# A helical minibinder against an archaeal nickel-responsive regulator

The starting design is a 78-residue minibinder that lays its first helix across the β-strands of its target, a putative nickel-responsive regulator from Archaea. All structures and binding effects described here are computed, and none has been measured.

Target sequence: MGREMKFGVYIPKELAHELDECMKALGVTNKSKIIQEALRLFIAEHRWRVHGKALGAVIVLYNHDVPNVDESLTDIQHGFLDLILSSLHIHLSKNMCAQIIVVRGSTEQLKDLVGKLMELRGVELVRTVIIGLER

Starting binder: NKESEESINYKLFQLIESYAKLIVLRLEAAEKGIDDPRIFEGLDSLEKLIKEAFEDNGISYEEIKKELNELKKAVKEN

The two are predicted to dock like this:
Amino acid sequence: MGREMKFGVYIPKELAHELDECMKALGVTNKSKIIQEALRLFIAEHRWRVHGKALGAVIVLYNHDVPNVDESLTDIQHGFLDLILSSLHIHLSKNMCAQIIVVRGSTEQLKDLVGKLMELRGVELVRTVIIGLER
Amino acid sequence: NKESEESINYKLFQLIESYAKLIVLRLEAAEKGIDDPRIFEGLDSLEKLIKEAFEDNGISYEEIKKELNELKKAVKEN
Repeated sequence: MGREMKFGVYIPKELAHELDECMKALGVTNKSKIIQEALRLFIAEHRWRVHGKALGAVIVLYNHDVPNVDESLTDIQHGFLDLILSSLHIHLSKNMCAQIIVVRGSTEQLKDLVGKLMELRGVELVRTVIIGLER
Repeated sequence: NKESEESINYKLFQLIESYAKLIVLRLEAAEKGIDDPRIFEGLDSLEKLIKEAFEDNGISYEEIKKELNELKKAVKEN
């Protein structure tokens, strides 16, 4: 049985500016509706119906100017060496990088990896591409 | 120009997402023992388009390939 959730959020200045520009371009004003749609997208991406083993990629967008972010990303990945097949590092701009972390293994470990990456300071976005290996 | 630079970054992120999907599809084909030439022709065509888009934005496919090889080596040795 679900309950309503009402809570406040902090939105950093730069993200708030980007949201305002996006809203102006679309001609929309209802922030609550926008947040609900963003939450539906987040849920759809992370409600994996895959059990057991999976093959996939975790895509991390991050600001490499954040102190220690590169070390922290490496340290996290070292905790998942049996899951990670490879990782690619791509420079997007002066301060932004992406990594493609290719994975094969337990969906439980994959969720743990994704969660740790999402909580890391300097990581701005985590996306996943997941394919089940077992029926 | 910060806004122009930010827009380019999101476009490149979509290309990175597409490349990640291609990698996963190739690995899935290998996992399942699929060797249908039409599937690989399609994957090769998509990779060519993504590589051309990276080049249009100043990123070469070979740079991405080199990073993959170096990381595999580091992961295995650790």

Along helix 1, the binder's Phe13, Ile16, Ala20, Ile23 and Val24 meet a largely hydrophobic surface, while its Glu17 and Glu31 form salt bridges with target Arg127 and Arg104. Helix 3 and the tail beyond it run beside target residues 86 to 90. Each trial makes one or two replacements in the parent, the best design so far, and is judged against it.

## Helix 3 and the ends of helix 1

How does changing the binder's Glu67 to Gln affect the thermodynamic favourability of binding? It is predicted to go up. In helix 3, the glutamate only grazes target His89, whereas the glutamine rests against target Leu88 and hydrogen-bonds to the His89 backbone. A neutral amide can both donate and accept hydrogen bonds, which probably suits this strand better than a charge does. This variant becomes the parent.

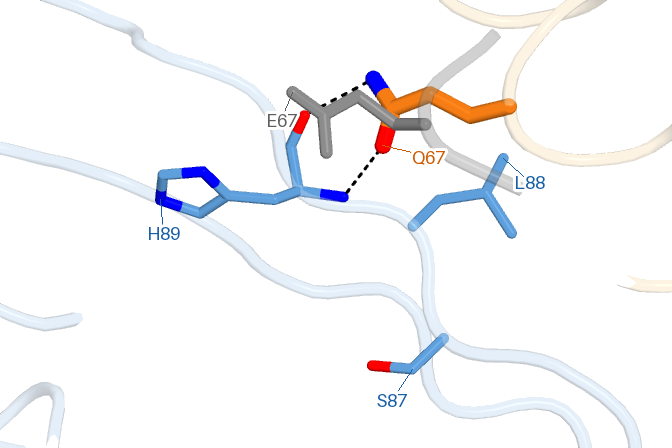
Glu67 to Gln beside target Ser87, Leu88 and His89, with the old side chain gray, the new one orange and target residues blue. Throughout, dashed lines are the polar contacts of just the one model drawn; the text goes by what most predictions agree on, which may be fewer bonds.

Would you keep or drop a variant that changes Asn9 to Leu? Either way, predicted binding hardly shifts. Early in helix 1, the asparagine touches target Met96, and the leucine reaches target Leu92 as well. The added hydrophobic contact brings no evident benefit, and the parent stays.

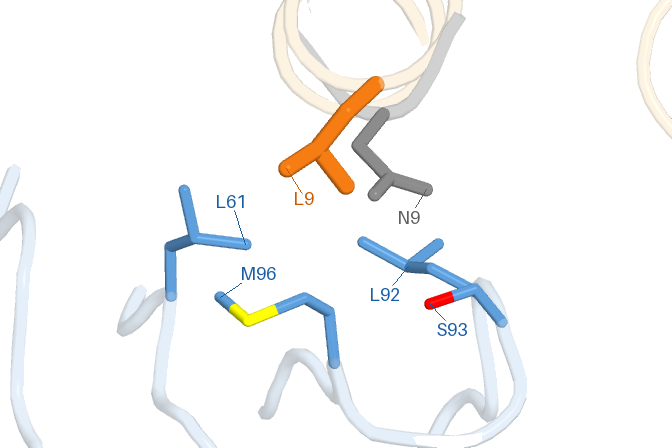
Asn9 to Leu near target Leu61, Leu92, Ser93 and Met96.

Do Glu28 to Val and Glu31 to Leu together weaken binding? Yes, they are predicted to. At the far end of helix 1, Val28 keeps the contact with target Ile131 and adds target Leu55. Leu31 lies against target Arg104 but loses the glutamate's salt bridge to it and the contact with target Leu133. The missing charge pair is a plausible cause, though neither replacement is tested alone. The pair is set aside.

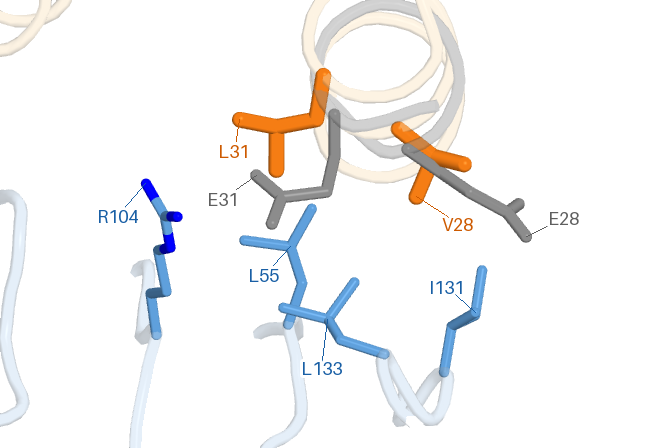
Glu28 to Val and Glu31 to Leu, with target Leu55, Arg104, Ile131 and Leu133.

How do Glu3 to Gln and Ile64 to Val affect the favourability of binding? It is essentially unaffected in the prediction. Near the binder's N-terminus, Gln3 gives up only a glancing contact with target His17. In helix 3, the shorter Val64 still reaches target Ile90, as the isoleucine does. The parent is retained.

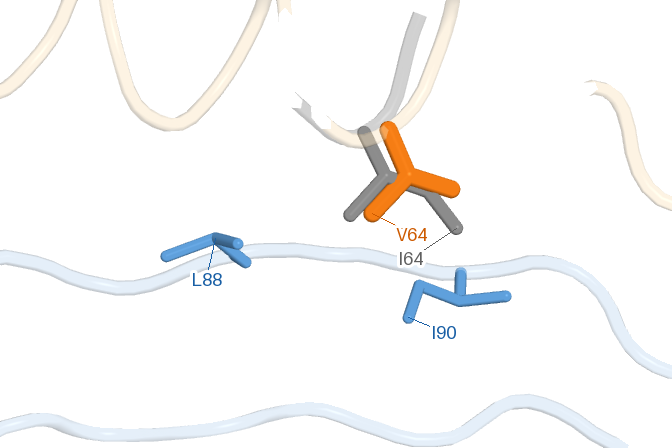
Ile64 to Val beside target Leu88 and Ile90.

## The central face of helix 1 and its flanks

Would you keep the Val24 to Leu variant? Drop it, since predicted binding suffers badly. The valine, in helix 1, sits against target Gly56, Ala57, Val129 and Ile131. Leucine keeps these neighbours and adds target Leu55, but the binder's Phe13, Ile16 and Glu28 lose their contacts with target Ile59, Ile90 and Ile131, respectively. Although some contacts form elsewhere, the longer side chain seems to disturb the seating of the whole helix.

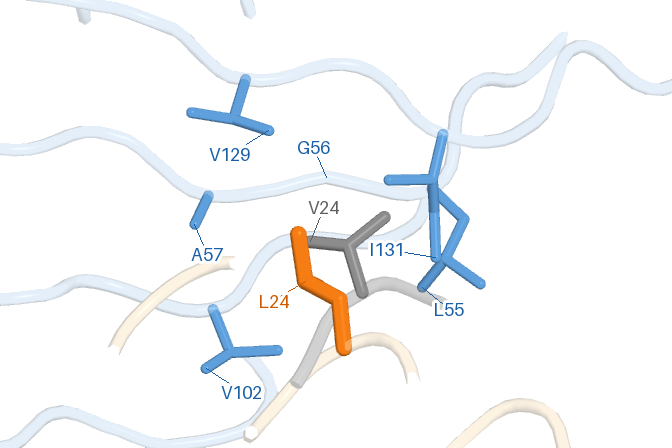
Val24 to Leu among target Leu55, Gly56, Ala57, Val102, Val129 and Ile131.

Does combining Asn9 to Thr with Leu71 to Pro weaken binding? No, it is predicted to strengthen it greatly. Thr9 adds target Leu92 to the existing Met96 contact, and the binder's Phe13 gains target Ala98. In the loop after helix 3, Leu71 rests on target Ser86, while proline only skims Leu85 and Ser86.

Leucine at position 9 reaches the same residues without benefit, so those contacts alone do not explain the gain. Threonine's compact shape or proline's stiffening of the loop may matter, but the trial cannot separate them. Both replacements are carried forward.

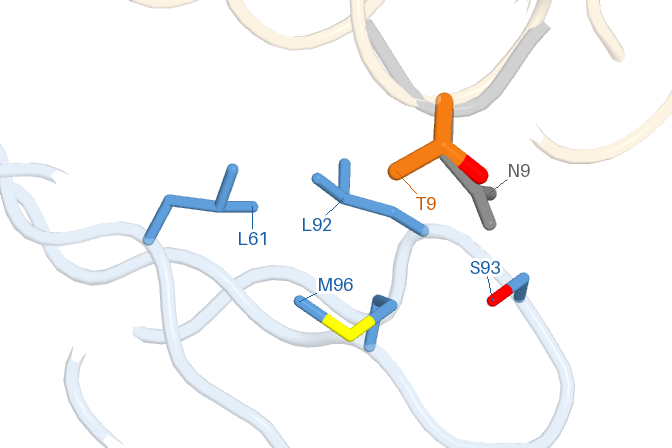
Asn9 to Thr near target Leu61, Leu92, Ser93 and Met96.

What happens to the favourability of binding with Glu6 to Asn and Val24 to Ala? It is predicted to go down. Early in helix 1, Glu6 lies close to the like charges of target Glu14 and Glu18, and asparagine trades that repulsion for a hydrogen bond to Glu18. Ala24, however, only brushes the surface that valine covers, and the binder's Tyr10 loses target Leu61. Taken with the leucine result, this suggests that valine is a close fit at position 24, although Asn6 may share the blame. The parent stands.

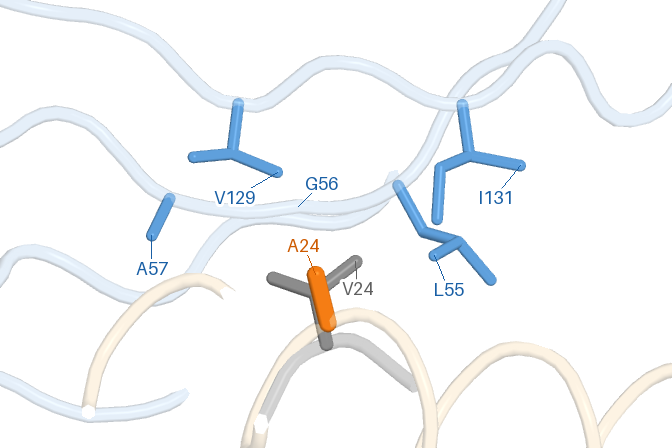
Val24 to Ala with target Leu55, Gly56, Ala57, Val129 and Ile131.

Is Glu28 to Leu worth keeping? It makes little difference to predicted binding, so the parent stays. Leucine keeps target Ile131 and adds Leu55, while the binder's Phe13 loses target Val60 and Ala98. Position 28 appears to tolerate a hydrophobic residue, which hints that the earlier loss with Val28 and Leu31 comes from position 31.

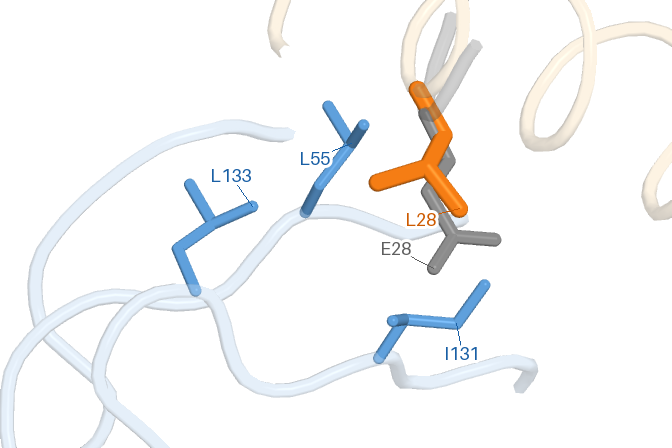
Glu28 to Leu beside target Leu55, Ile131 and Leu133.

Does Tyr19 to Asp weaken binding? Yes, according to the prediction. Midway along helix 1, the tyrosine leans on target Ile100, which aspartate scarcely reaches. The binder's loop residue Ile59 also loses target Ile90. Aspartate may be too short to cover this hydrophobic spot, and it is not adopted.

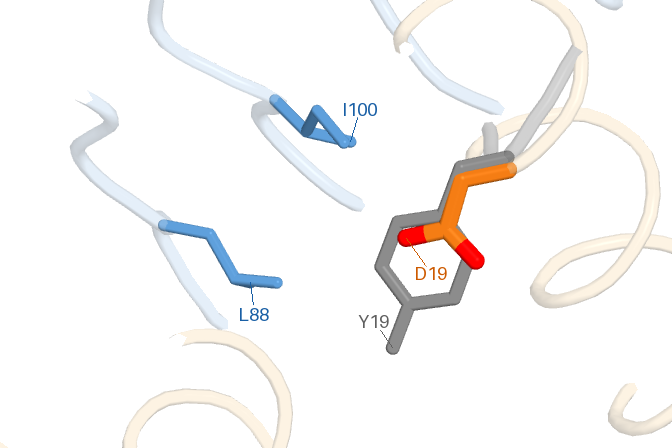
Tyr19 to Asp near target Leu88 and Ile100.

## The target's acidic patch and hydrophobic strands

How is the favourability of binding affected by Glu6 to Arg and Gln67 to Arg? The computed favourability falls. Arg6 turns repulsion into salt bridges with target Glu14, Glu18 and Glu124. Arg67 keeps target Leu88 and the hydrogen bond to the His89 backbone, but loses the glutamine's other contact with His89, and binder Ile59 again leaves target Ile90. Exposed salt bridges often yield little because water competes for the charges, so they may not offset these losses. Neither replacement is kept.

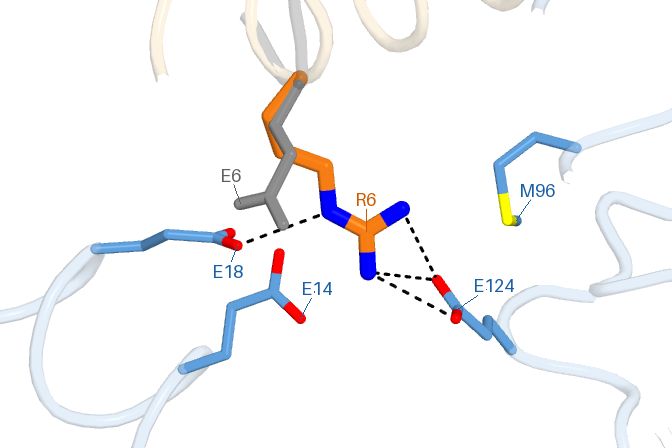
Glu6 to Arg with target Glu14, Glu18, Met96 and Glu124.

Would you keep or drop Glu6 to Ile paired with Ala20 to Val? Drop the pair, as predicted binding is much poorer. Ile6 removes the charge repulsion and makes only faint contact with target Glu18. In the middle of helix 1, Ala20 sits against target Ile59 and Ile100, and valine adds Val129. Meanwhile, binder Ile16 loses target Leu92 and Ala98, and binder Ile23 loses target Val102. Extra bulk at position 20 may prop the helix away from the strands.

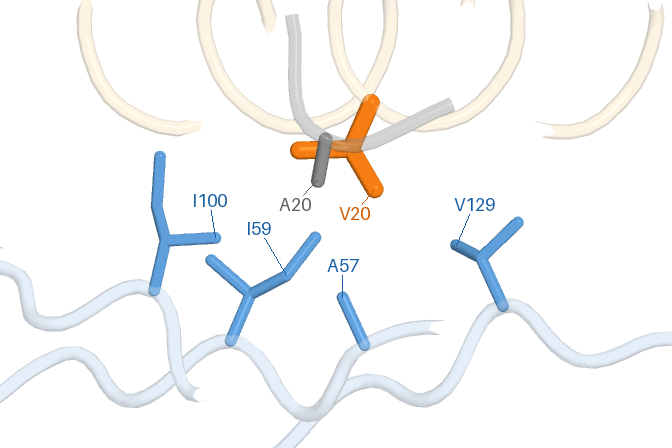
Ala20 to Val among target Ala57, Ile59, Ile100 and Val129.

Do Leu12 to Phe and Ile23 to Ala weaken binding? Yes, the predicted loss is large. Both lie in helix 1. Phe12 meets target Leu92 just as leucine does, but Ala23 cannot maintain the isoleucine's contacts with target Ile100 and Val102. Binder Ile16 also loses target Leu92 and Ala98. A gap at position 23 is a likely cause, though the larger ring at 12 could crowd its neighbours. The parent is unchanged.

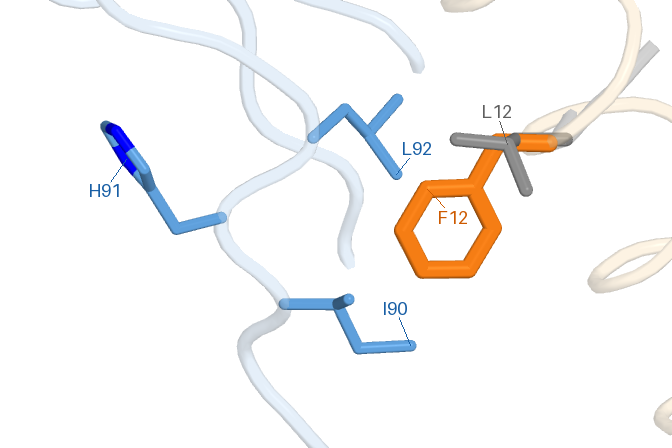
Leu12 to Phe beside target Ile90, His91 and Leu92.

How do Ile8 to Arg and Ile16 to Val affect the favourability of binding? It is predicted to rise. Early in helix 1, Ile8 has no lasting contact with the target, while arginine reaches out to hydrogen-bond with the backbone of target Leu92. Val16 keeps target Ile90, Ala98 and Ile100 but gives up Leu92, which the binder's Phe13 now touches. The new bond, a better hydrophobic fit or both could be responsible. This variant becomes the parent.

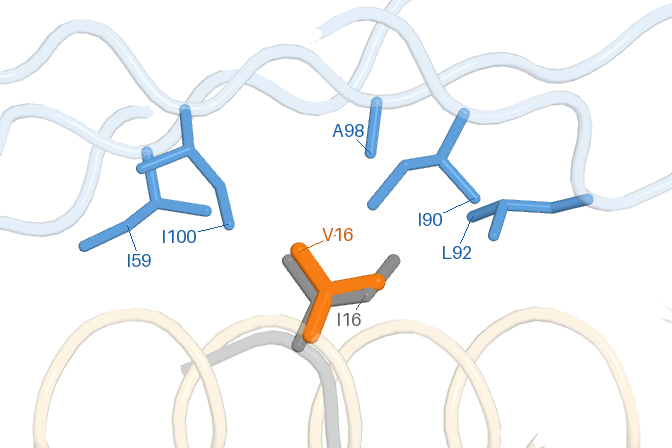
Ile16 to Val among target Ile59, Ile90, Leu92, Ala98 and Ile100.

## The binder's tail and the strand-facing surface

Should Glu77 to Ala be kept or dropped? Either way, predicted binding stays about level, and the parent remains. Neither side chain at this tail position engages the target. The hydrogen bond from binder Arg8 to target Leu92 disappears without evident cost, which suggests that the bond is not essential.

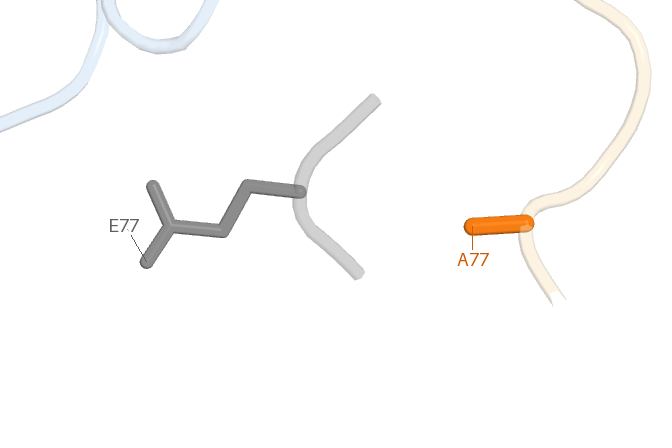
Glu77 to Ala, with the old binder laid onto the new pose and no target residue close enough to draw.

Do Glu6 to Asp and Ala20 to Ile weaken binding? Yes, and the prediction is for a steep fall. Asp6 still places a negative charge near target Glu18. Ile20 adds target Val129 to the alanine's contacts, but binder Val16 loses target Ala98, and binder Ile23 loses target Ile100 and Val102. The resemblance to Val20 points to crowding, although both trials also alter position 6. The pair is discarded.

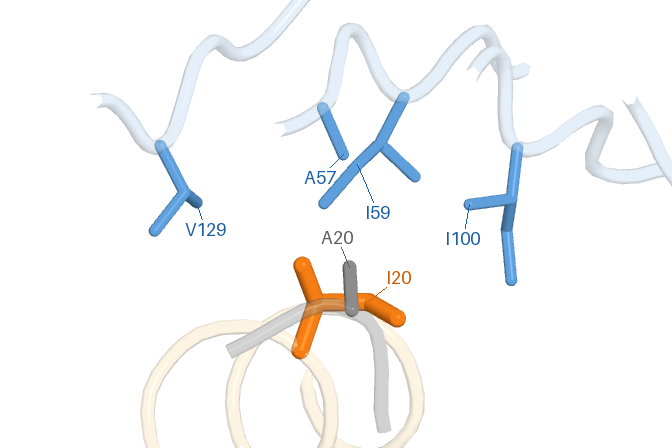
Ala20 to Ile among target Ala57, Ile59, Ile100 and Val129.

What do Tyr19 to Glu and Leu27 to Phe do to the favourability of binding? They leave it about the same in the prediction. Tyr19 only grazes target Leu88 and Ile100 in this parent, while glutamate lies against Ile100. Late in helix 1, Phe27 extends the leucine's contact with target Leu55 to Leu85 and Val102. Glutamate's longer chain may serve better than aspartate's, or the phenylalanine may mask a loss. The parent is retained.

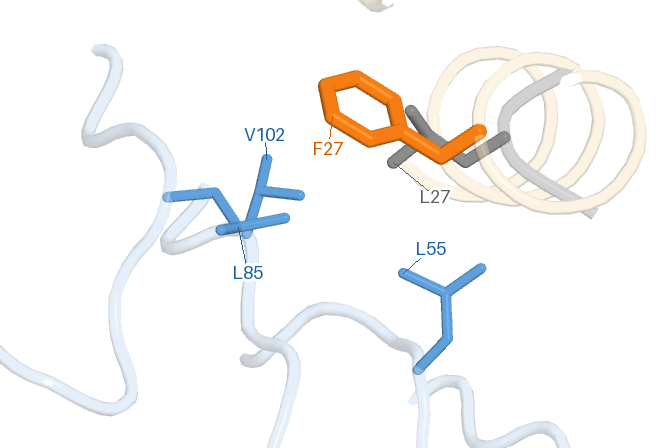
Leu27 to Phe with target Leu55, Leu85 and Val102.

Would you keep Lys21 to Ala together with Ala74 to Ser? Either choice gives similar predicted binding, so the parent stays. In helix 1, alanine loosens the lysine's contact with target Val129. In the tail, serine loses the alanine's faint contact with target Leu81. Both contacts appear to be peripheral.

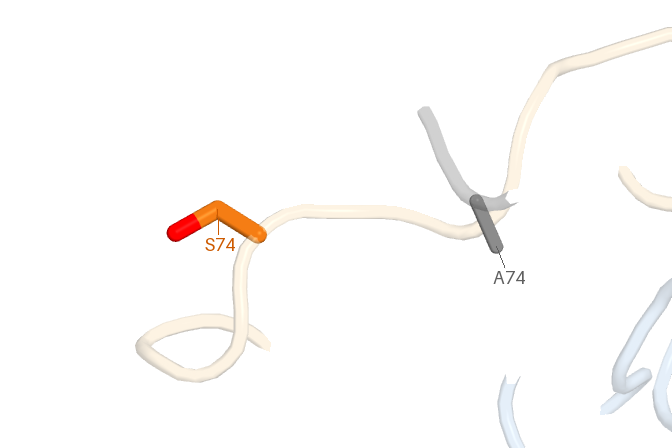
Ala74 to Ser, with the old binder laid onto the new pose and no target residue near enough to show.

Do the binder replacements Phe13 to Met and Ile59 to Val weaken binding? Yes, they are predicted to weaken it sharply. From helix 1, Phe13 spans target Ile59, Val60, Leu61, Leu92, Ala98, Leu125 and Arg127, of which methionine keeps only Leu61 and Leu92. In the binder's loop, Val59 just skims target Ile90 and His91, where isoleucine sits firmly against Ile90. The binder shifts position, and helix 3 loses contacts with target His89 and Ile90. Losing the broad aromatic ring is the likelier cause, though the loop replacement may contribute. The pair is dropped.

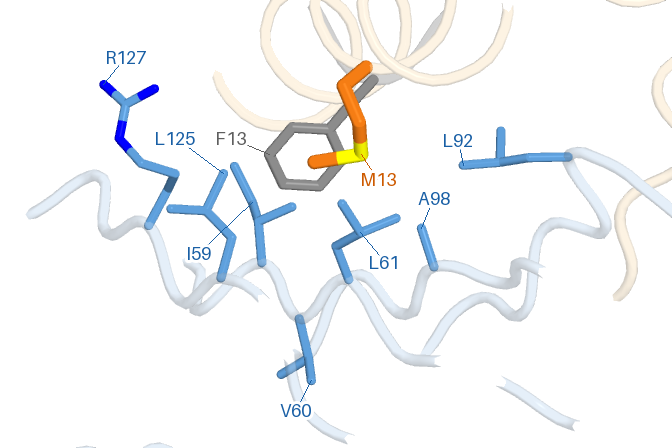
Phe13 to Met among target Ile59, Val60, Leu61, Leu92, Ala98, Leu125 and Arg127.

## The whole interface

The best design carries Ile8 to Arg, Asn9 to Thr, Ile16 to Val, Glu67 to Gln and Leu71 to Pro. It is predicted to bind far better than the starting design, and its interface is modelled with confidence.

Final binder: NKESEESRTYKLFQLVESYAKLIVLRLEAAEKGIDDPRIFEGLDSLEKLIKEAFEDNGISYEEIKKQLNEPKKAVKEN

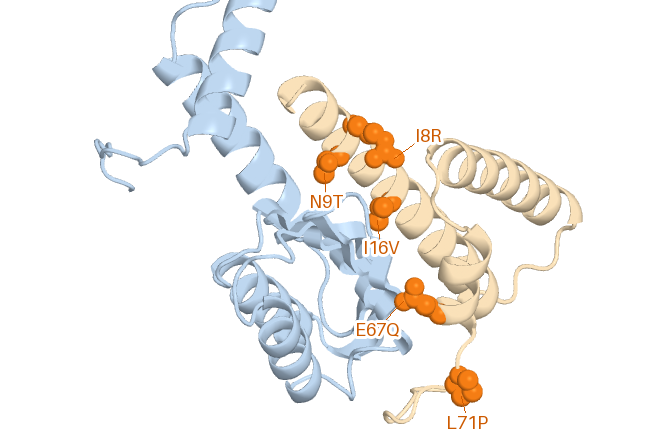
The final complex, with the target pale blue, the binder pale orange and the side chains that differ from the start as orange spheres.

The predictions favor a helix whose hydrophobic side chains match the space over the target's strands. On the binder, that means a broad aromatic ring at 13, a small alanine at 20 against target Ile59 and Ile100, an isoleucine at 23 reaching target Ile100 and Val102, and a valine at 24 over target Gly56 and Ala57. Around this core, they favor glutamine at 67 beside the target's His89 backbone and glutamate at 31 opposite target Arg104. Thr9 with Pro71, and Arg8 with Val16, are supported as pairs. Of all these preferences, only Gln67 and Val24 rest on single replacements.

The predictions argue against extra bulk at binder positions 20 and 24, against trimming 13, 23 or 24, and against aspartate at 19. No variant that alters Glu6 comes out ahead, despite its acidic neighbours on the target, though each carries a second replacement. Binder positions 3, 21, 28, 64, 74 and 77 appear more forgiving. Added contacts at one position are a poor guide on this target, and the predictions favor side chains that let the rest of helix 1 stay seated.